# Substitutions in a minibinder against a Collinsella aerofaciens SMI1/KNR4 family protein

Target, an SMI1/KNR4 family protein from Collinsella aerofaciens: MSDVYQGLSGLPNFRCLGAADSGAITEAEAKLGLSFSKEYRSYLESCSFASVNGHELTGICKSPRLDVVGATRAERGNWPDIDPAWYVLERTGVDGIVAWQDADGIVYFSIPGSGYMVVCDSLLEYVKR

Starting minibinder and initial reference: MKEFKTDEEYEEWFRGEGYEEYKKLKRKITIDMLKEGLKRAEKDPNAKVSVEALKEKIKRLEQ

Backbone model:
Amino acid sequence: MSDVYQGLSGLPNFRCLGAADSGAITEAEAKLGLSFSKEYRSYLESCSFASVNGHELTGICKSPRLDVVGATRAERGNWPDIDPAWYVLERTGVDGIVAWQDADGIVYFSIPGSGYMVVCDSLLEYVKR
Amino acid sequence: MKEFKTDEEYEEWFRGEGYEEYKKLKRKITIDMLKEGLKRAEKDPNAKVSVEALKEKIKRLEQ
Repeated sequence: MSDVYQGLSGLPNFRCLGAADSGAITEAEAKLGLSFSKEYRSYLESCSFASVNGHELTGICKSPRLDVVGATRAERGNWPDIDPAWYVLERTGVDGIVAWQDADGIVYFSIPGSGYMVVCDSLLEYVKR
Repeated sequence: MKEFKTDEEYEEWFRGEGYEEYKKLKRKITIDMLKEGLKRAEKDPNAKVSVEALKEKIKRLEQ
């Protein structure tokens, strides 16, 4: 298993669905017009969806709130000035705050009424919080 | 730990048992991340987050 999967599976309350198809991952990138980070792609290659350590990560799935394409399209509507290269990593469910990630793995929050900020540098760093 | 075969099963669990478990965790984690970000924003004249609005949001979330 990947280093990303090993890191996730060692954290509390790890729940994972089976790996996403590589073609579905590439299709998701194409639909959004962006590239996933290496870490996020590796995560999807191991888990089509995971929740862990209080985080519900987006993935390749049928649930509209958890599907990365669906979640990103929806939140782009709520955040019209968001960077088009950012995809939704987690919809936190806390006061409309959304976690986004870019192709380099940097994680950002968009914060209603307050703006945008960098949170951390990787998916694993994010879920360890 | 409950295993799920589909994301629909996960959602069903989350709407029931999982909601209360995750609600408290997500709130605490998110507040802690906002506080860390506030410290950086207070020292960055080019911050893209309003320091005043962020302080007020954190205060409100902690109540």

All structures and binding outcomes described here are computational predictions, not measurements.

(1) K2E+G16K. Binder Lys2 only grazes target Arg15, and binder Lys16 replaces a glycine with no stable target contact. For binding to the target, the pair is predicted to be beneficial, and it becomes the reference. Glu2 forms a backbone hydrogen bond with target Phe14 and a salt bridge with Arg15, while Lys16 stays out of contact. Better pairing of the binder's N-terminal strand may be responsible, although neither substitution is tested alone.

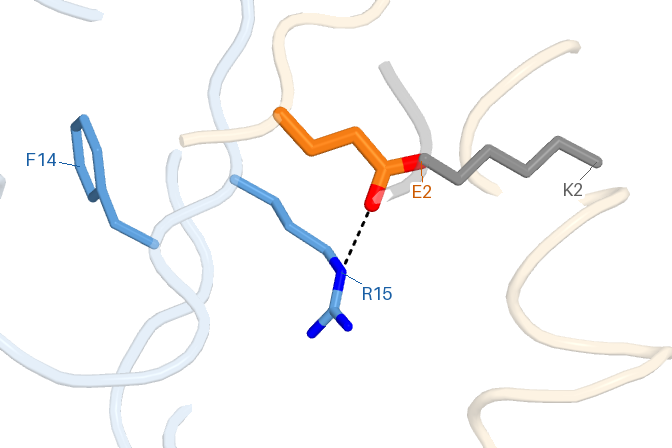
K2E beside target Phe14 and Arg15, with the old side chain gray, the new one orange and target residues blue. The close-ups each come from a single predicted structure, whose polar contacts are dashed; some don't hold up in repeat predictions, and the text doesn't count them.

(2) T30V. Binder Thr30, in the first helix, rests against target Val94, Ile97 and Phe109. Predicted binding is essentially unchanged, and the reference stands. Valine keeps Val94 and Phe109 and trades Ile97 for Thr92, suggesting that this largely nonpolar patch has no need of the threonine hydroxyl.

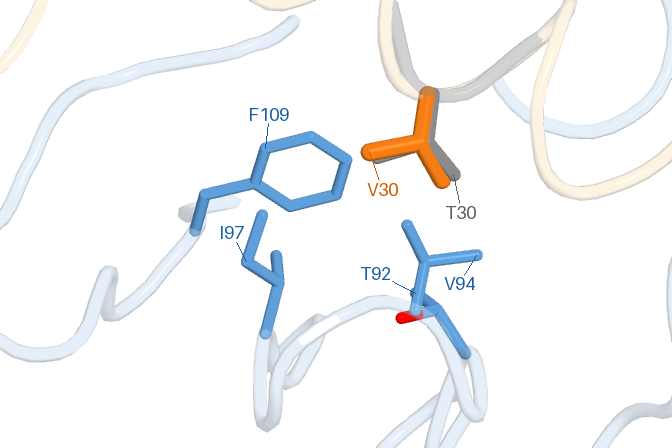
T30V with target Thr92, Val94, Ile97 and Phe109.

(3) Y10R+E36W. In the binder's first helix, Tyr10 lies against target Phe49, Ser51, Glu56 and Leu66 and hydrogen-bonds to Glu56, while binder Glu36 pairs with target Arg129. Should both substitutions be made, recognition is expected to deteriorate sharply, so neither is kept. Arg10 retains Phe49 and forms a salt bridge with Glu56, but approaches the positively charged target Arg65. Trp36 leans on Arg129 without a charge pair. Lost aromatic packing, repulsion and the missing Arg129 salt bridge could all contribute.

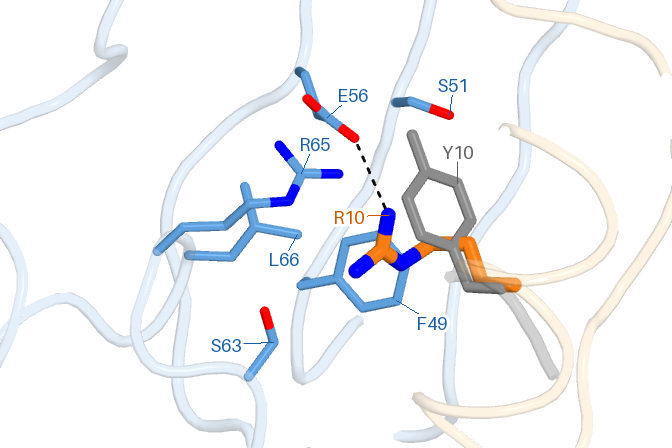
Y10R with target Phe49, Ser51, Glu56, Arg65 and Leu66.

(4) F4Y. Binder Phe4, on the N-terminal strand, lies against target Arg15. Incorporating F4Y is predicted to boost affinity, and the variant becomes the reference. Tyr4 preserves the packing and hydrogen-bonds to Arg15, while its backbone pairs with target Cys16. The added hydroxyl probably helps secure the arginine, even as binder Tyr22 loses its hydrogen bonds to target Arg15 and Ser51.

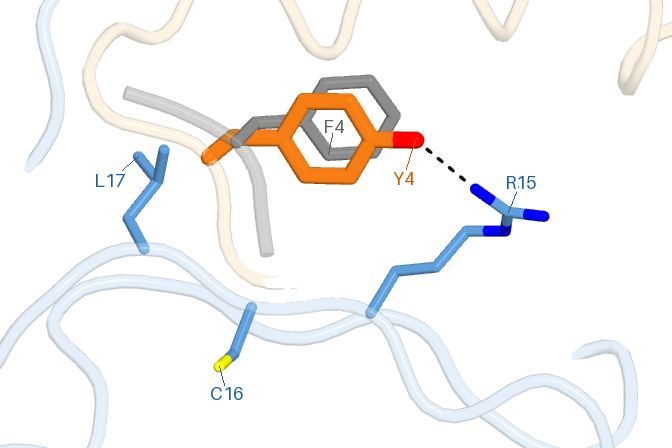
F4Y with target Arg15, Cys16 and Leu17.

(5) M1N+E2I+K26I. Binder Met1 touches target Phe14, and binder Glu2 contacts target Arg15 and the backbone of Phe14 and Cys16. In the first helix, binder Lys26 forms salt bridges with target Glu56 and Glu90 but sits near Arg65. Relative to the reference, this variant strengthens the modelled association, and all three substitutions are carried forward. Asn1 adds a hydrogen bond to the target Ser9 backbone, Ile2 preserves the strand pairing, and Ile26 settles against target Thr92 and Val94. Nonpolar packing may serve position 26 better than a lysine among mixed charges, but the individual contributions are unresolved.

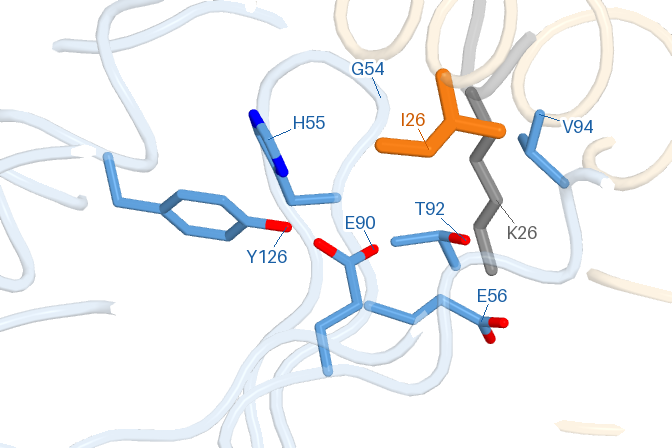
K26I with target Glu56, Glu90, Thr92 and Val94.

(6) F14N. Binder Phe14, in the first helix, covers target Glu56 and Arg65. The predicted interface is worse than that of the reference, which is retained. Asn14 scarcely reaches either residue, and binder Tyr22 also loses contact with Glu56. A small amide apparently cannot replace the broad surface that a ring offers these side chains.

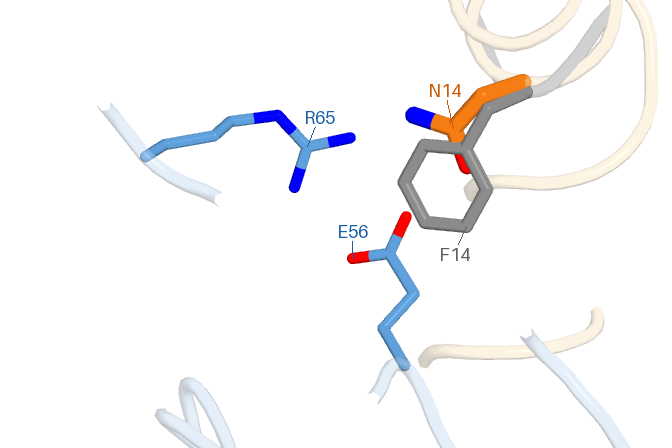
F14N with target Glu56 and Arg65.

(7) K57L. Binder Lys57, in the second helix, forms a salt bridge with target Asp95, touches Ile111 and hydrogen-bonds to the Pro112 backbone. The substitution is predicted to be inconsequential for binding and is not adopted. Leu57 merely rests against Asp95. The lysine's polar interactions may yield little net benefit, perhaps because water competes for them.

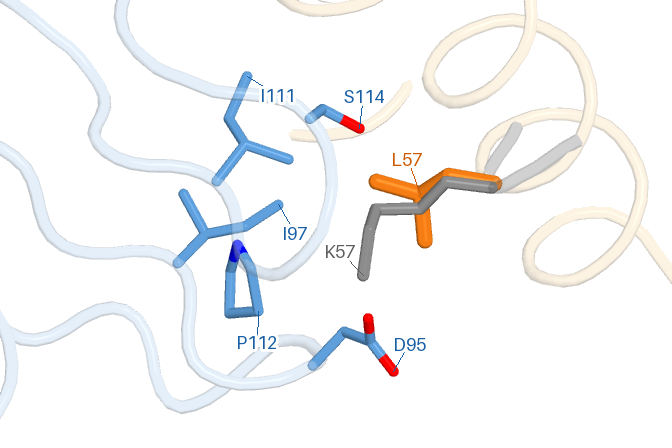
K57L with target Asp95, Ile111 and Pro112.

(8) N1Y. Binder Asn1 hydrogen-bonds to the target Ser9 backbone and touches target Phe14. Computed binding is reduced, so asparagine stays. Tyr1 lies against target Phe14 and Cys16 but lacks the Ser9 bond, suggesting that extra ring contact does not make up for a polar anchor at this terminus.

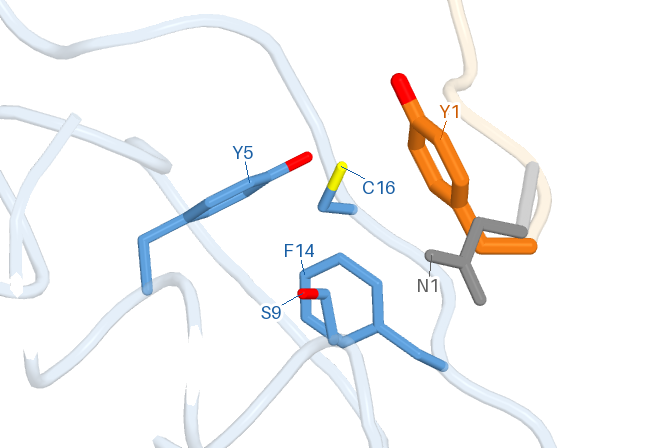
N1Y with target Tyr5, Ser9, Phe14 and Cys16.

(9) D7N. Binder Asp7, at the start of the first helix, contacts target Cys61 and Lys62 and hydrogen-bonds to the backbone of Lys62 and Ser63. With D7N, recognition is expected to continue unaltered, and the reference stands. Asn7 keeps the Lys62 bond, loses the Ser63 bond and reaches target Leu17. A negative charge seems dispensable beside this loop.

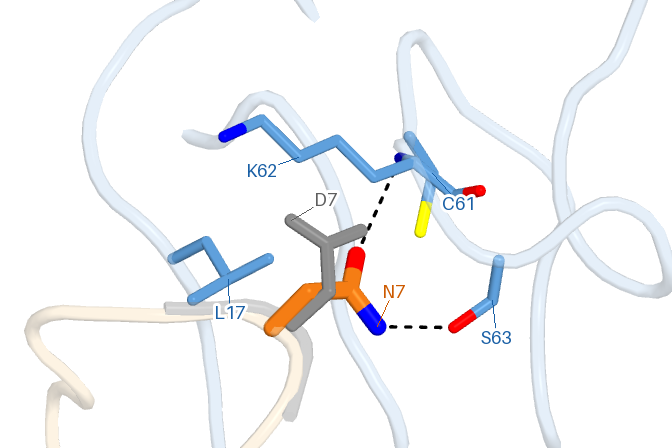
D7N with target Leu17, Cys61, Lys62 and Ser63.

(10) D7E+Y10F. Binder Asp7 holds that same target loop, while binder Tyr10 combines ring packing with hydrogen bonds to target Ser51 and Glu56. Incorporating the pair is predicted to reduce affinity, and it is set aside. Glu7 preserves the loop contacts and adds target Leu17 and Phe49. Phe10 still touches Phe49 and Ser51, but loses its hydrogen bonds and its contact with target Glu56 and Leu66. The missing hydroxyl is the likelier cause, though it is not isolated.

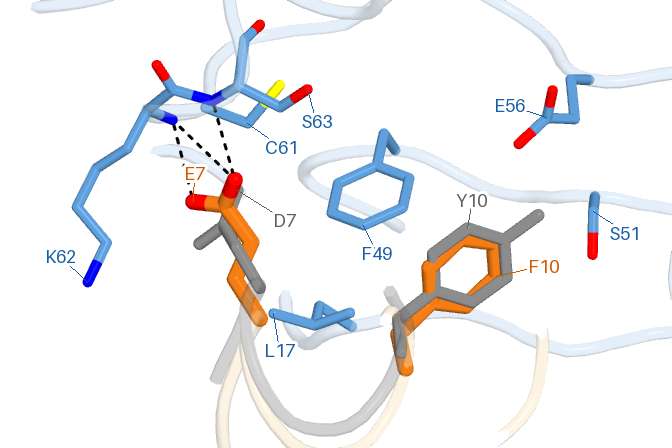
D7E+Y10F with target Phe49, Ser51, Glu56, Lys62 and Ser63.

(11) E36R+R40N. Late in the first helix, binder Glu36 pairs with target Arg129, and binder Arg40 hydrogen-bonds to the target Val118 backbone. The variant does not appreciably alter the modelled association and is not kept. Arg36 lies against Arg129 despite their like charges, and Asn40 makes no lasting contact. These apparently unfavorable changes do not explain the neutral result, unless the original interactions contribute little.

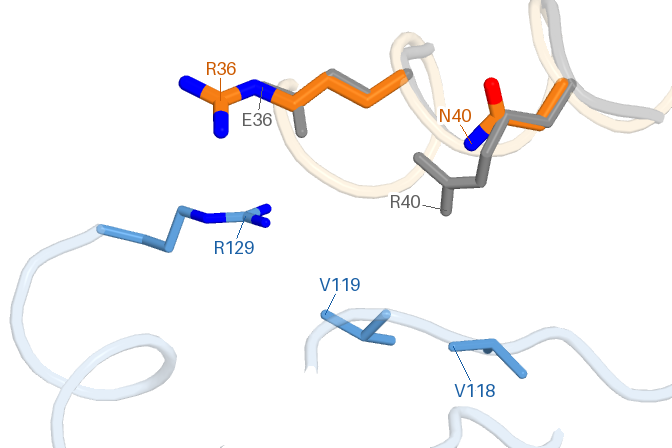
E36R+R40N with target Val118, Val119 and Arg129.

(12) F14W+T30V+K57T. Binder Phe14 covers target Glu56 and Arg65, binder Thr30 meets the patch around target Val94, and binder Lys57 pairs with target Asp95. The predicted interface is about equal to that of the reference, which remains. Trp14 keeps both partners, Val30 stays on its patch, and Thr57 hardly reaches the target. This fits the earlier tolerance at positions 30 and 57 and suggests that another aromatic can serve at 14.

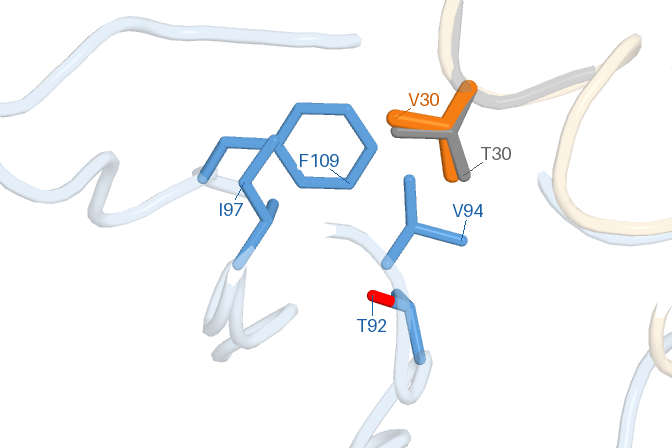
T30V with target Thr92, Val94, Ile97 and Phe109.

(13) M33F+L61V. Binder Met33, in the first helix, sits among target Phe109, Val119, Tyr126 and Arg129. Binder Leu61, in the second, touches target Val94 and Asp95. The pair is computed to be inconsequential for binding and is not adopted. Both new side chains keep the same partners, so these sites appear to accept nonpolar residues of differing size.

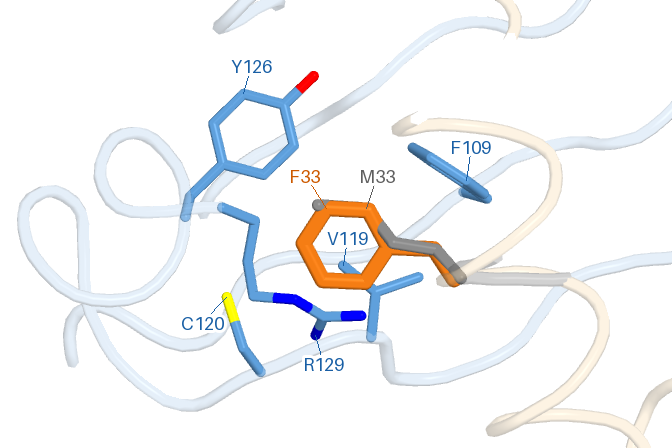
M33F with target Phe109, Val119, Tyr126 and Arg129.

(14) T6P+E11R+F14Q. Binder Thr6, in a loop, brushes target Leu17. Binder Glu11 hydrogen-bonds to target Ser63 and pairs with Arg65, and binder Phe14 covers target Glu56 and Arg65. Predicted binding is reduced, and the reference stands. Pro6 remains marginal, Arg11 has no stable contact, and Gln14 only skims the ring's former partners. The binder's N-terminus also loses bonds to target Ser9 and Phe14. Removal of the ring plausibly contributes, as with F14N, but the other substitutions may share responsibility.

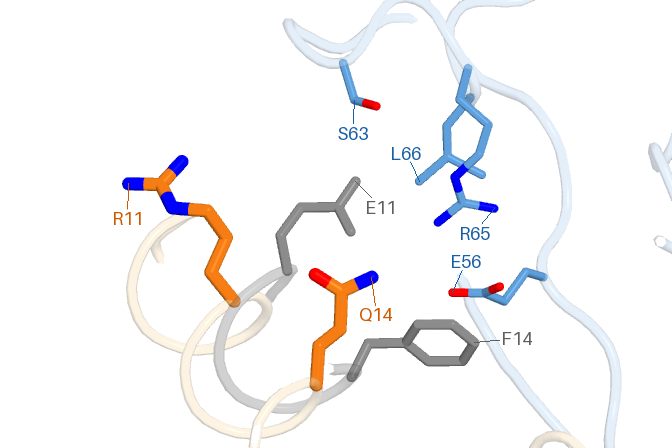
E11R+F14Q with target Glu56, Ser63, Arg65 and Leu66.

(15) I26N+V49H. Binder Ile26 rests on target Thr92 and Val94, and binder Val49, in the loop between the helices, on target Ser114 and Gly115. Should both be replaced, recognition is expected to deteriorate, so the variant is dropped. Asn26 instead hydrogen-bonds to target Glu90 and the Gly54 backbone, His49 disengages, and binder Tyr22 loses bonds to the backbone of target Asn13 and Val52. The new polar bonds apparently fail to offset these losses, and either substitution could be responsible.

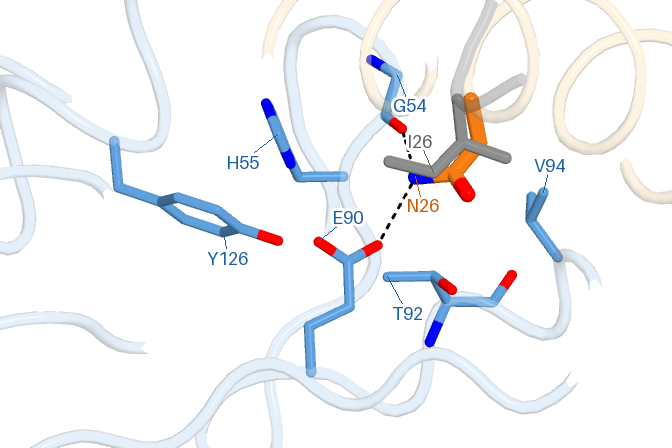
I26N with target Gly54, Glu90, Thr92 and Val94.

(16) D7W+E11Y+L25Q. Binder Asp7 and Glu11 make polar contacts with the target loop bearing Lys62, Ser63 and Arg65, while binder Leu25 touches target Gly54. The modelled association is about the same, and the reference is retained. Trp7 spreads over target Leu17 and Cys61 to Ser63, Tyr11 has no persistent contact, and Gln25 hydrogen-bonds to the Gly54 backbone. Binder Glu8 gains a salt bridge with Lys62. These gains may balance the lost polar bonds and some lost packing by binder Tyr10 and Phe14.

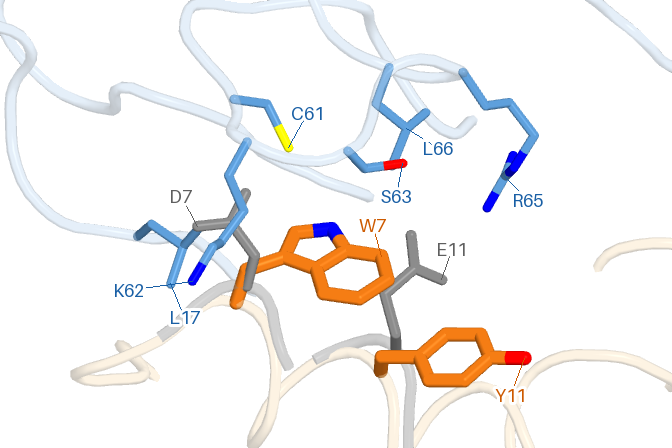
D7W+E11Y with target Leu17, Cys61, Lys62, Ser63 and Arg65.

(17) Y4D+Y10F+K48S. Binder Tyr4 holds target Arg15 and Cys16, binder Tyr10 bonds to target Ser51 and Glu56, and binder Lys48, in a loop, pairs with the target Tyr116 backbone. Incorporating these substitutions is predicted to reduce affinity greatly, and none is kept. Asp4 disengages, and N-terminal bonds to target Ser9 and Phe14 disappear. Phe10 touches only target Leu17 and Phe49, while Ser48 still bonds to Tyr116. Weakening the strand and the neighboring position 10 site together probably explains the size of the loss.

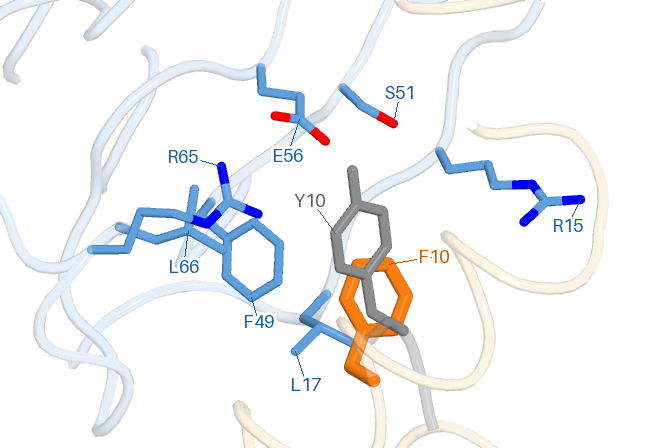
Y10F with target Leu17, Phe49, Ser51, Glu56 and Leu66.

(18) Y4F+I26K+K57L. Binder Tyr4 hydrogen-bonds to target Arg15, binder Ile26 contacts target Thr92 and Val94, and binder Lys57 pairs with target Asp95. The predicted interface is far worse than that of the reference, which stands. Phe4 keeps its packing and backbone pairing but lacks the Arg15 bond, Lys26 returns to target Glu56 and Glu90, and Leu57 rests on Asp95. Because K57L alone is neutral, the two reversions are the likely cause.

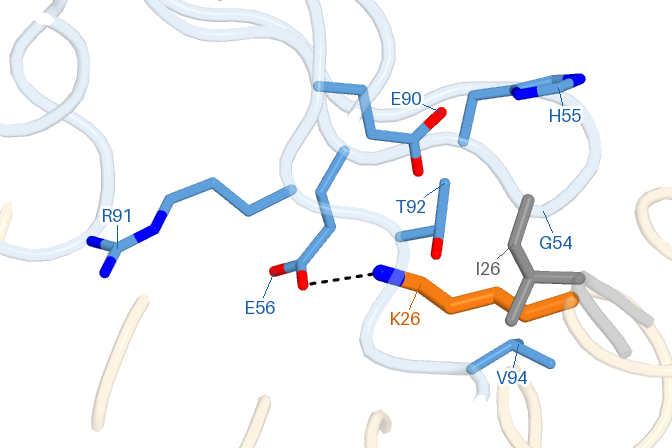
I26K with target Glu56, Glu90, Thr92 and Val94.

The best design overall is variant 5, which carries M1N+E2I+F4Y+G16K+K26I relative to the start. It is predicted to bind far better than the starting minibinder, with a confidently modelled interface.

Final sequence: NIEYKTDEEYEEWFRKEGYEEYKKLIRKITIDMLKEGLKRAEKDPNAKVSVEALKEKIKRLEQ

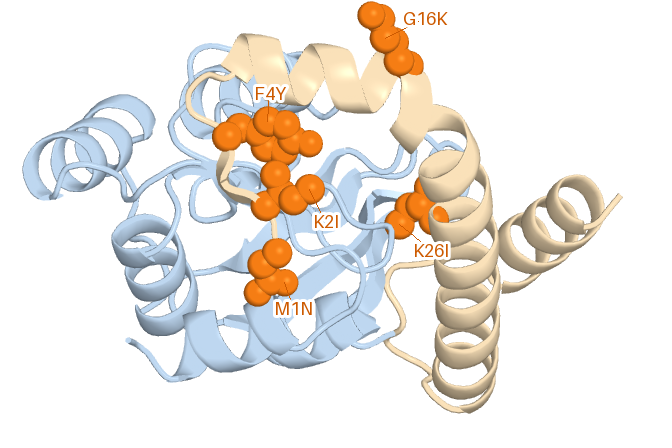
The final complex, with the target pale blue, the binder pale orange and side chains that differ from the start as orange spheres.

The predictions favor a binder whose N-terminal strand pairs with the backbone of target Phe14 and Cys16, with asparagine at position 1 reaching target Ser9 and tyrosine at 4 engaging target Arg15. Along the first helix, they favor tyrosine at 10 for target Ser51 and Glu56, an aromatic ring at 14 over target Glu56 and Arg65, and isoleucine at 26 against target Thr92 and Val94. The evidence for positions 10 and 26 comes only from combined substitutions.

Binder positions 30, 33 and 61 cover the target's nonpolar surface around Val94 and Phe109 and accept the hydrophobic alternatives tried, while the charged residues at 7, 11, 36, 40 and 57 appear replaceable. The predictions disfavor tyrosine at 1, amides at 14, and variants that remove either tyrosine at 4 or 10 or place a polar or charged residue at 26, even when a new hydrogen bond or salt bridge results.